# Designing an antibody Fv against an acyl carrier protein

The target, an acyl carrier protein from Arenibacter: MKESIIQFIKSEISNKKLEDINGDEMLFDSGIIDSLGIMRLIAFIENESQEKIPYQDLTVENFSTVNRIVAYLSHKS

The starting Fv: VH: EVQLAESGGGLVQPGGSLRLSCAASGFSFGVYQMHWVRQVTGNGLEWVSTINARGTTSYSDSVKGRFTVSRENAKNALFLQINGLRAGDTAVYYCARAEYIGFRYLDLWGRGTLVTVSS VL: DIQMTQSPSSLSASLGDRVTITCRASQTIDDDLNWYQQKPGKAPKLLIYGASILQIGVPSRFSGSGSGTDFTLTISSLQPEDFATYYCQQGLIGSPLTFGQGTRLEIK

Modelled complex:
Amino acid sequence: MKESIIQFIKSEISNKKLEDINGDEMLFDSGIIDSLGIMRLIAFIENESQEKIPYQDLTVENFSTVNRIVAYLSHKS
Amino acid sequence: EVQLAESGGGLVQPGGSLRLSCAASGFSFGVYQMHWVRQVTGNGLEWVSTINARGTTSYSDSVKGRFTVSRENAKNALFLQINGLRAGDTAVYYCARAEYIGFRYLDLWGRGTLVTVSS
Amino acid sequence: DIQMTQSPSSLSASLGDRVTITCRASQTIDDDLNWYQQKPGKAPKLLIYGASILQIGVPSRFSGSGSGTDFTLTISSLQPEDFATYYCQQGLIGSPLTFGQGTRLEIK
Repeated sequence: MKESIIQFIKSEISNKKLEDINGDEMLFDSGIIDSLGIMRLIAFIENESQEKIPYQDLTVENFSTVNRIVAYLSHKS
Repeated sequence: EVQLAESGGGLVQPGGSLRLSCAASGFSFGVYQMHWVRQVTGNGLEWVSTINARGTTSYSDSVKGRFTVSRENAKNALFLQINGLRAGDTAVYYCARAEYIGFRYLDLWGRGTLVTVSS
Repeated sequence: DIQMTQSPSSLSASLGDRVTITCRASQTIDDDLNWYQQKPGKAPKLLIYGASILQIGVPSRFSGSGSGTDFTLTISSLQPEDFATYYCQQGLIGSPLTFGQGTRLEIK
């Protein structure tokens, strides 16, 4: 899941060519993802996991970095 | 417990300065966008300033050039330097945490700190 | 900046009443509208975000509706703890936050 999220960000969301994304790197304050990109990432995750993410879980705590997203998804399962 | 606590308010003369502080606890402060919002007694809420996790700032037109927002993520602290104070700056100053995945809203507020500019 | 206009400015109501407060934006803000409750001497408390989504812990008698420019907060059966001032606030990303002027709800 972590690797597929990183590849999706690199290929489909980021306007910049990125060699690597650190799992702890801030996704939306660093210029990697804008607001539209956040919604596309959420849709990708929902499609891959086959689960809807509740609105109350769409938080900066859960979604600000790739490592946080992976940790959130691990607790959901 | 998850909370915000403001301090540093007080009585100040016109043209004076204060430094407001906001202590965060119980959450990952460094990843959150933070706001200052003020409320003049008997009046509504007015947005003052925003600082994102990276330190990029923005200000309302009413405070631009006089106020400076900053943060120290290692100390879970948000600051507002308020200079050139006027009677219209008399207010309760709140710090607030923003959620903004999907929607932007202020889900956590401090109790506020009162700034009074003497007449 | 996006102007937010609330109405009414104040209203009086009895326990058990259905109360409706409206908020209008000077331009479309899609669903990016939030509602806050503030009791005297307290900080604002988030009630509703994204026009209609209840914050965790908010009683189901509160509901929000609308999109674009016109939004409504409804309290279906007024309780004693609901006497407060209510604010709308637009949260459109990329725009400065702006609040409505508030609606004071008082007991009749």

The site is mostly helical. VH CDR-H3 meets the target's Phe28, Tyr55, Leu58, Thr59, Val60 and Phe63, while CDR-H1 and CDR-H2 reach Met26, Asp29 and Arg68. Binder residues are marked VH or VL, unmarked residues are the target's, and numbering is sequential along each chain. All structures and binding effects here are computed, not measured.

## Round 1

Q: VH Ala53 grazes Met26 and Asp29, and VH Ile101 nestles against Phe28, Leu58, Thr59, Val60 and Phe63. What are VH alanine 53 to isoleucine and isoleucine 101 to arginine likely to do to binding?

A: Likely diminish it greatly. No reliable pose emerges. A charge in that greasy patch is a plausible cause, though either mutation could be responsible.

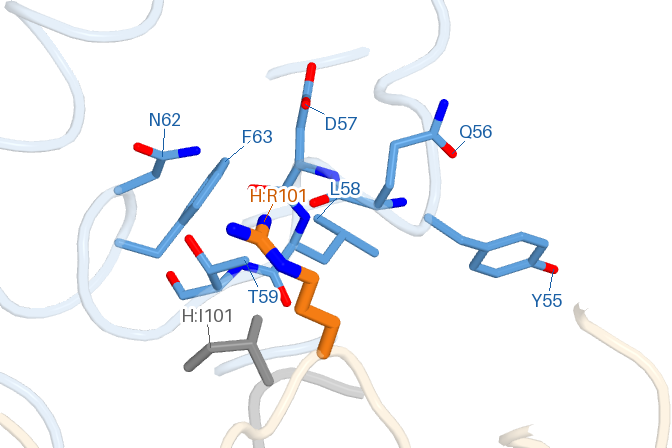
VH isoleucine 101 to arginine, overlaid on the earlier pose near Leu58 and Phe63, with the old side chain gray, the new orange and the target blue. The close-ups each come from a single predicted structure, whose polar contacts are dashed; the text goes by what most predictions agree on, which may be fewer bonds.

## Round 2

Q: VH Tyr32 rests on Val60. Does VH tyrosine 32 to histidine reduce affinity?

A: Yes, predicted affinity decreases, and the pose becomes uncertain. The smaller, more polar ring may cover valine less well.

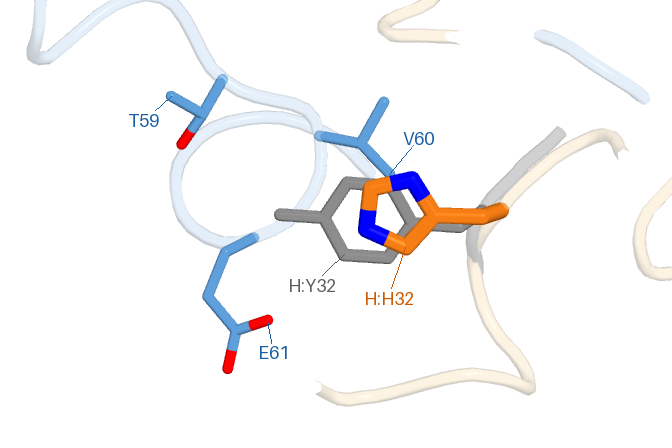
VH tyrosine 32 to histidine beside Val60 and Glu61.

## Round 3

Q: VH Ile101 fills the patch between Phe28 and Phe63. What happens to binding with VH isoleucine 101 to methionine?

A: Predicted binding deteriorates, with no dependable pose. Methionine is also hydrophobic, so shape probably matters here.

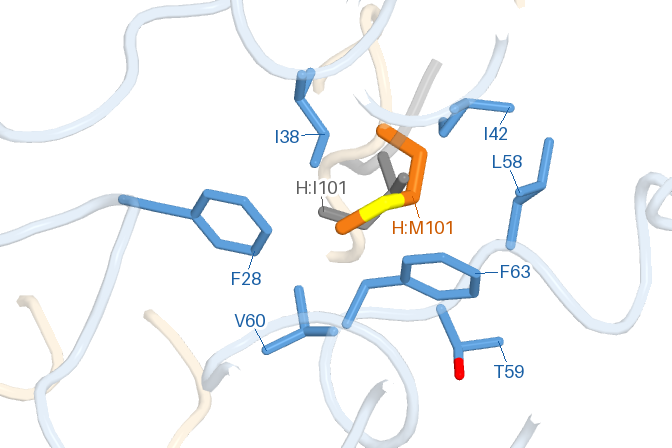
VH isoleucine 101 to methionine near Phe28, Leu58 and Phe63.

## Round 4

Q: VH Ser28 hydrogen-bonds to Arg68. What is VH serine 28 to threonine likely to do?

A: Likely nothing, so serine stays. Threonine keeps the bond and adds packing against Arg68, while VH Arg54 loses its hydrogen bond to the Asp29 backbone.

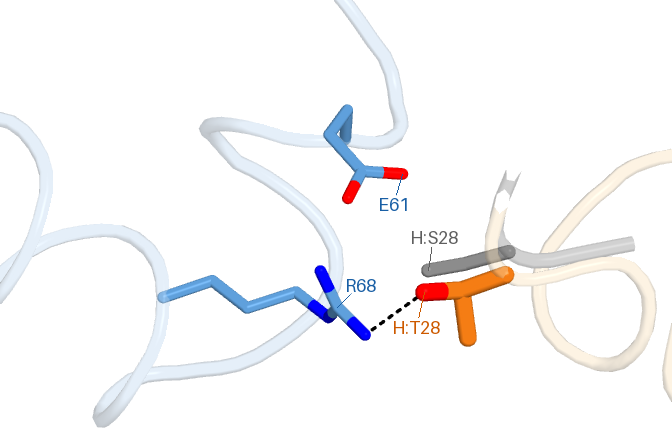
VH serine 28 to threonine beside Glu61 and Arg68.

## Round 5

Q: VH Val31 touches Met26 and Val60. VH Arg54 lies against Asp29 and Ser30, bonding to the Asp29 backbone. Do VH valine 31 to glutamine and arginine 54 to isoleucine reduce affinity?

A: No, predicted affinity rises sharply, and both are carried forward. VH Gln31 contacts Met26 and Arg68 and hydrogen-bonds to Ser64, while VH Ile54 leans on Asp29. VH Gln33 replaces VH Tyr100 as a hydrogen-bond partner of Asp29, and VH Ala53 settles against Met26. This rearrangement may explain the gain, but neither mutation can be credited alone.

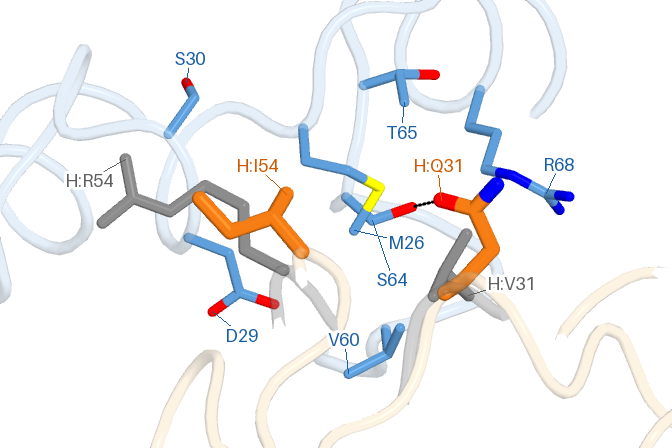
VH valine 31 to glutamine and arginine 54 to isoleucine near Met26, Asp29, Ser64 and Arg68.

## Round 6

Q: VH Ile54 touches Asp29. VH Glu99 contacts Thr59 and Val60, hydrogen-bonding to the Val60 backbone. What happens with VH isoleucine 54 to valine and glutamate 99 to tryptophan?

A: Predicted binding deteriorates badly, and the model cannot place the Fv reliably. The bulky indole is the likelier culprit, though it is not tested alone.

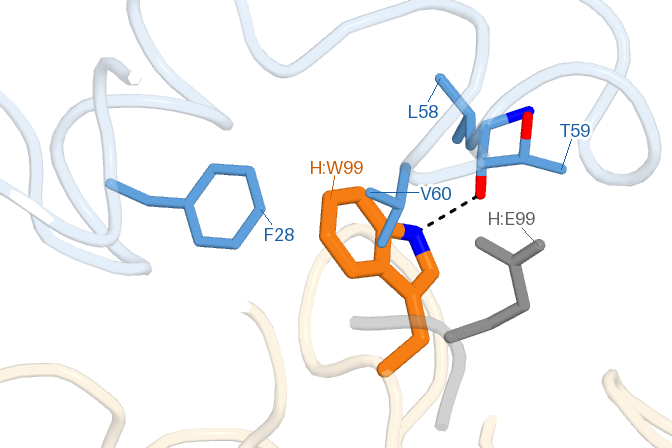
VH glutamate 99 to tryptophan near Thr59 and Val60.

## Round 7

Q: VH Glu99 still bonds to the Val60 backbone. What is VH glutamate 99 to tyrosine likely to do?

A: Likely diminish binding greatly, again leaving the pose unresolved. An aromatic ring probably cannot fit here and preserve that bond.

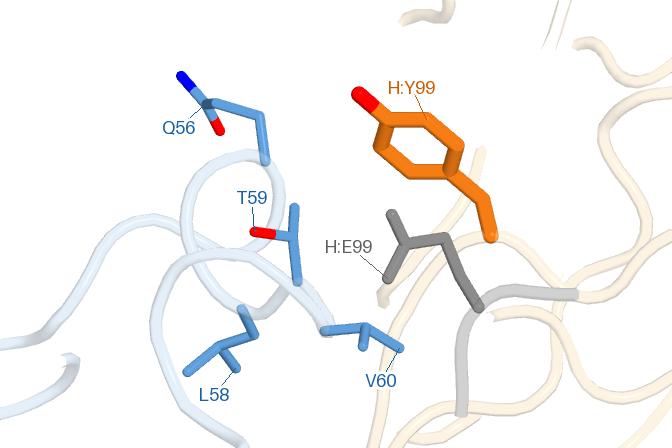
VH glutamate 99 to tyrosine near Leu58, Thr59 and Val60.

## Round 8

Q: VH Gln31 touches Met26 and Arg68 and bonds to Ser64. Does VH glutamine 31 to isoleucine reduce affinity?

A: No, predicted affinity increases, giving the best design so far. VH Ile31 spans Met26, Val60 and Arg68. VH Tyr100 gains Ile38 and VL Ile93 gains Ser35. Nonpolar packing seems to outweigh the lost hydrogen bonds to Ser64 and, from VH Ser28, to Arg68.

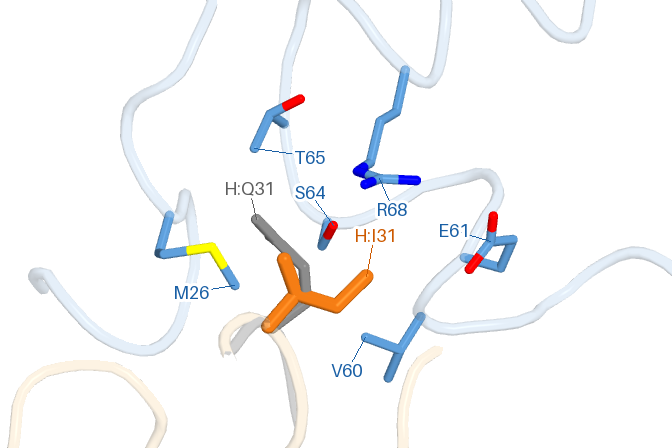
VH glutamine 31 to isoleucine among Met26, Val60, Ser64 and Arg68.

## Round 9

Q: VH Ser28 now only brushes Arg68. What happens with VH serine 28 to threonine in this setting?

A: Binding probably stays level, and serine remains. Threonine is just as peripheral, and VH Tyr100 slips off Ile38 at little apparent cost.

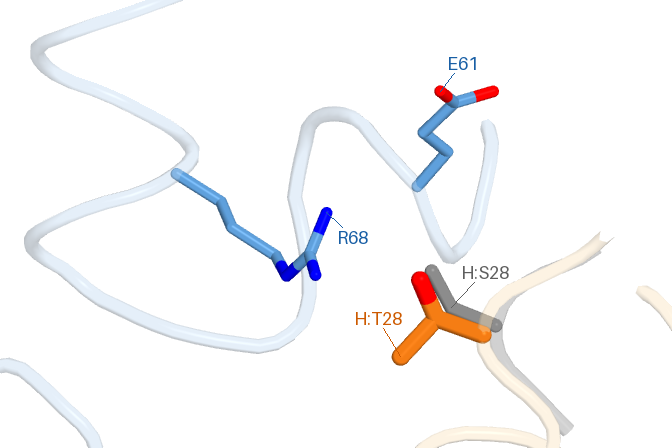
VH serine 28 to threonine near Glu61 and Arg68.

## Round 10

Q: VH Ile54 covers Met26, Asp29 and Ser30, and VH Phe103 lies against Tyr55. What are VH isoleucine 54 to threonine and phenylalanine 103 to serine likely to do?

A: Likely diminish binding. VH Thr54 keeps only Asp29, VH Ser103 scarcely reaches Tyr55, and VH Tyr100 loses Ile38. Both mutations remove nonpolar surface, which probably explains the decline.

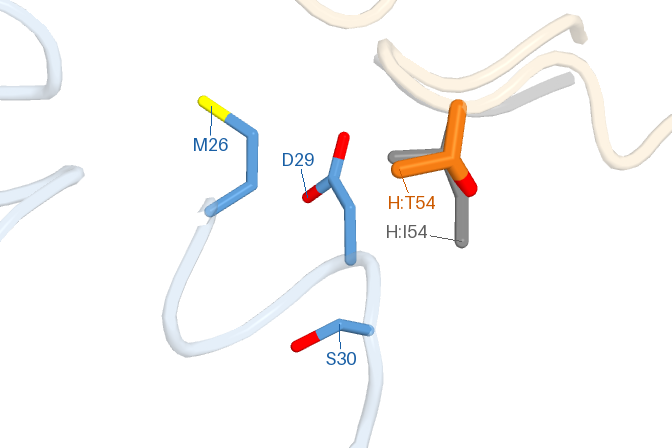
VH isoleucine 54 to threonine near Met26, Asp29 and Ser30.

## Round 11

Q: VH Glu99 holds Thr59 and Val60, VH Gly102 skims Leu58, and VL Ile93 touches Ser35. Do VH glutamate 99 to asparagine, VH glycine 102 to leucine and VL isoleucine 93 to valine reduce affinity?

A: No, predicted affinity is steady, and none is kept. VH Asn99 preserves the backbone bond, VH Leu102 reaches Tyr55 and Leu58, and VH Tyr32 bonds to Glu61. However, VH Phe103 leaves Tyr55 and VL Val93 makes no lasting contact. Gains and losses seem to cancel.

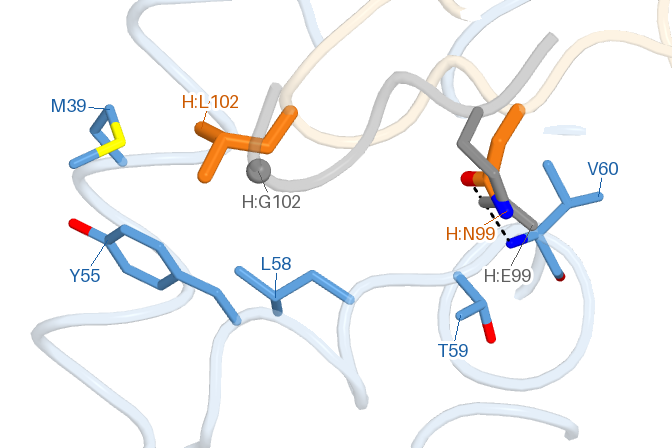
VH glutamate 99 to asparagine and glycine 102 to leucine near Tyr55, Leu58 and Val60.

## Round 12

Q: VH Ile31 spans Met26, Val60 and Arg68, and VH Tyr100 contacts Phe28, Ile38 and Val60. What happens with VH isoleucine 31 to glutamate and tyrosine 100 to leucine?

A: Predicted binding deteriorates sharply. VH Glu31 forms a salt bridge with Arg68 but gives up Val60, and VH Leu100 misses Ile38. The ion pair apparently cannot repay the lost packing.

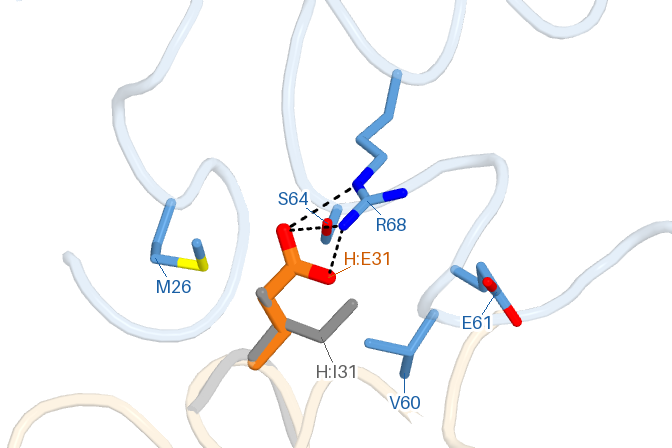
VH isoleucine 31 to glutamate near Met26, Val60 and Arg68.

## Round 13

Q: VH Ser28 grazes Arg68, VH Ile31 covers Met26, Val60 and Arg68, and VH Ile101 contacts Leu58, Thr59, Val60 and Phe63. What are VH serine 28 to lysine, isoleucine 31 to serine and isoleucine 101 to valine likely to do?

A: Likely diminish binding. VH Lys28 stays peripheral, and VH Val101 keeps the patch, adding Phe28 and Ile38. VH Ser31 retains only a hydrogen bond to Arg68, so its lost packing is a reasonable suspect.

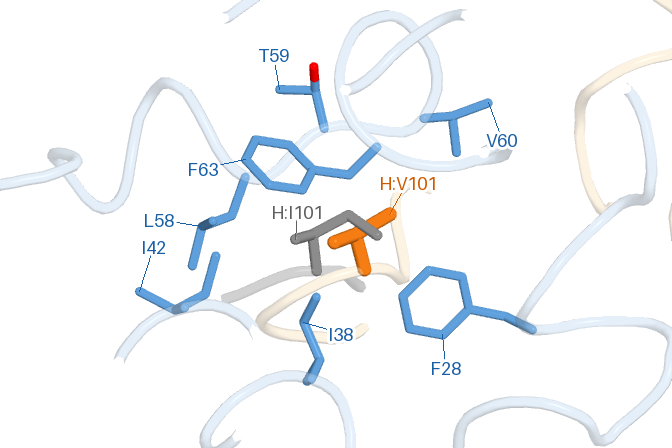
VH isoleucine 101 to valine among Phe28, Ile38, Leu58 and Phe63.

## Round 14

Q: VH Ile31 and VH Ile101 both touch Val60, and framework VL Tyr49 brushes Tyr55 and Gln56. Do VH isoleucine 31 to methionine, VH isoleucine 101 to tyrosine and VL tyrosine 49 to tryptophan reduce affinity?

A: Yes, predicted affinity falls steeply, with no trustworthy pose. VH Tyr101 may overfill its patch, but the effects cannot be separated.

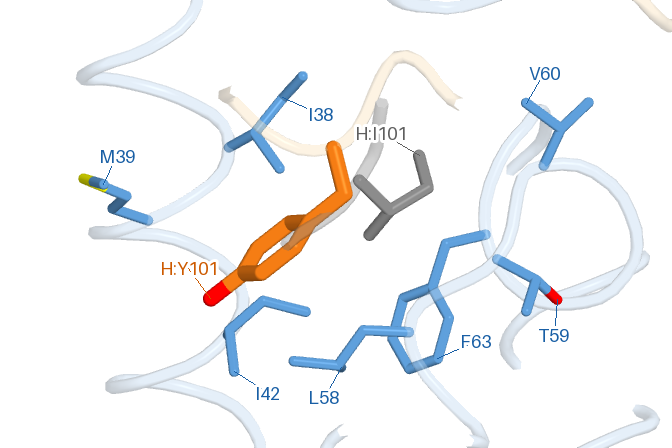
VH isoleucine 101 to tyrosine near Ile38, Leu58 and Phe63.

## Round 15

Q: VH Tyr32 rests on Val60. VH Ala53 touches Met26 and Asp29, and its backbone bonds to Asp29. What happens with VH tyrosine 32 to glycine and alanine 53 to serine?

A: Predicted binding deteriorates badly, and no convincing pose is found. Given round 2, removing the ring is the likelier cause.

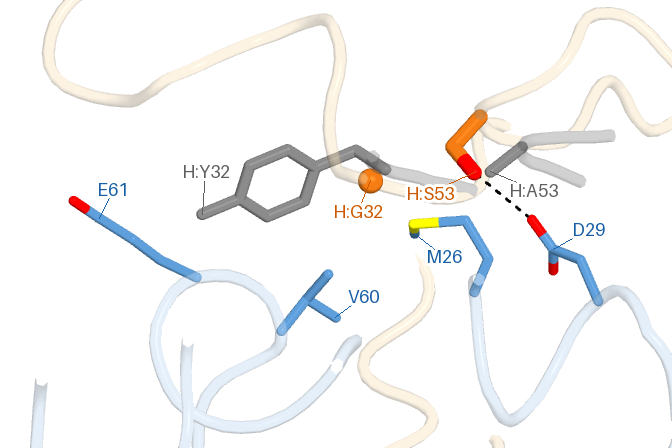
VH tyrosine 32 to glycine and alanine 53 to serine near Met26, Asp29 and Val60.

## Round 16

Q: VH Ala53 meets Met26 and Asp29, VH Glu99 meets Thr59 and Val60, and VL Leu97 has no consistent target contact. What are VH alanine 53 to serine, VH glutamate 99 to glutamine and VL leucine 97 to tryptophan likely to do?

A: Likely enhance binding, and all three are kept. VH Ser53 adds a side-chain hydrogen bond to Asp29, and VH Gln99 keeps the Val60 backbone bond while shedding a negative charge near Glu61. Either might help. Contacts reveal no role for VL Trp97, which stays off the target.

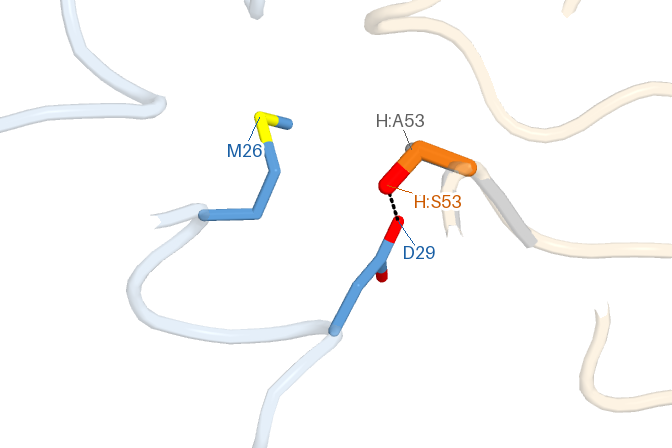
VH alanine 53 to serine beside Met26 and Asp29.

## Round 17

Q: VH Ser28 lightly touches Glu61 and Arg68. Does VH serine 28 to tyrosine reduce affinity?

A: Yes, predicted affinity drops greatly, and the pose is no longer reliable. The ring may crowd this edge, though such light contacts hardly explain so large an effect.

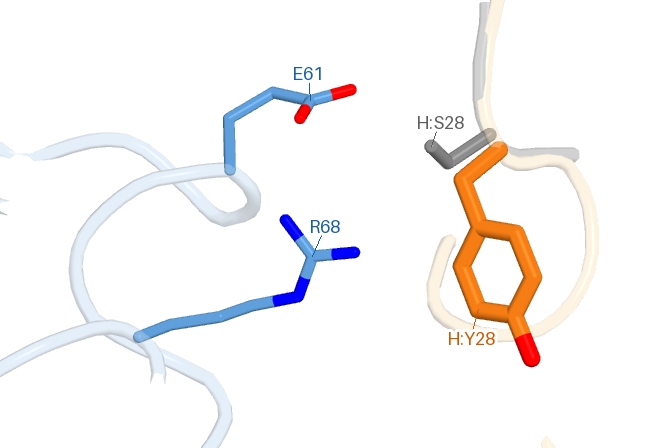
VH serine 28 to tyrosine, overlaid on the earlier pose near Glu61 and Arg68.

## What the target wants

The best design overall comes from round 16: VH: EVQLAESGGGLVQPGGSLRLSCAASGFSFGIYQMHWVRQVTGNGLEWVSTINSIGTTSYSDSVKGRFTVSRENAKNALFLQINGLRAGDTAVYYCARAQYIGFRYLDLWGRGTLVTVSS VL: DIQMTQSPSSLSASLGDRVTITCRASQTIDDDLNWYQQKPGKAPKLLIYGASILQIGVPSRFSGSGSGTDFTLTISSLQPEDFATYYCQQGLIGSPWTFGQGTRLEIK

It carries VH Ile31, Ser53, Ile54 and Gln99 and VL Trp97. Its modelled interface is confident, and its predicted binding is far better than the starting design's.

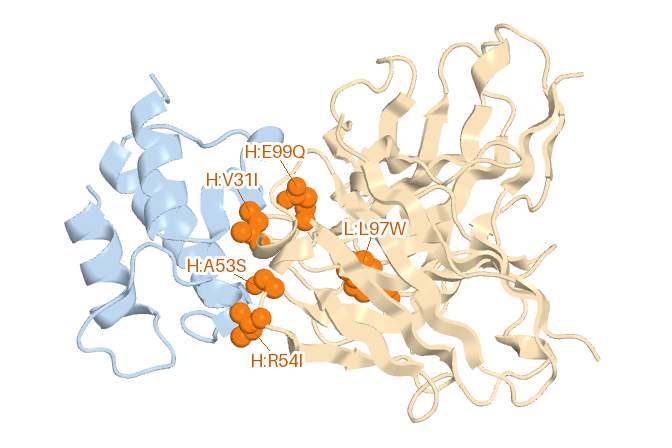
The final complex, with the target pale blue, the binder pale orange and the changed side chains as orange spheres.

The predictions favor nonpolar cover around Val60: isoleucine at VH 31 against Met26 and Arg68, tyrosines at VH 32 and VH 100, and a compact, branched isoleucine at VH 101 against Leu58 and Phe63. VH Ile54 covers Asp29, and VH Phe103 meets Tyr55. Polar side chains suit specific partners, with VH Gln33 and VH Ser53 bonding to Asp29 and a slender residue such as glutamine at VH 99 bonding to the Val60 backbone.

They disfavor aromatics at VH 99, tyrosine at VH 28, shrinking VH Tyr32 and methionine at VH 101. With less certainty, since the mutations come in groups, they also disfavor charge or bulk at VH 101 and trading the packing of VH Ile31 for a polar link to Arg68.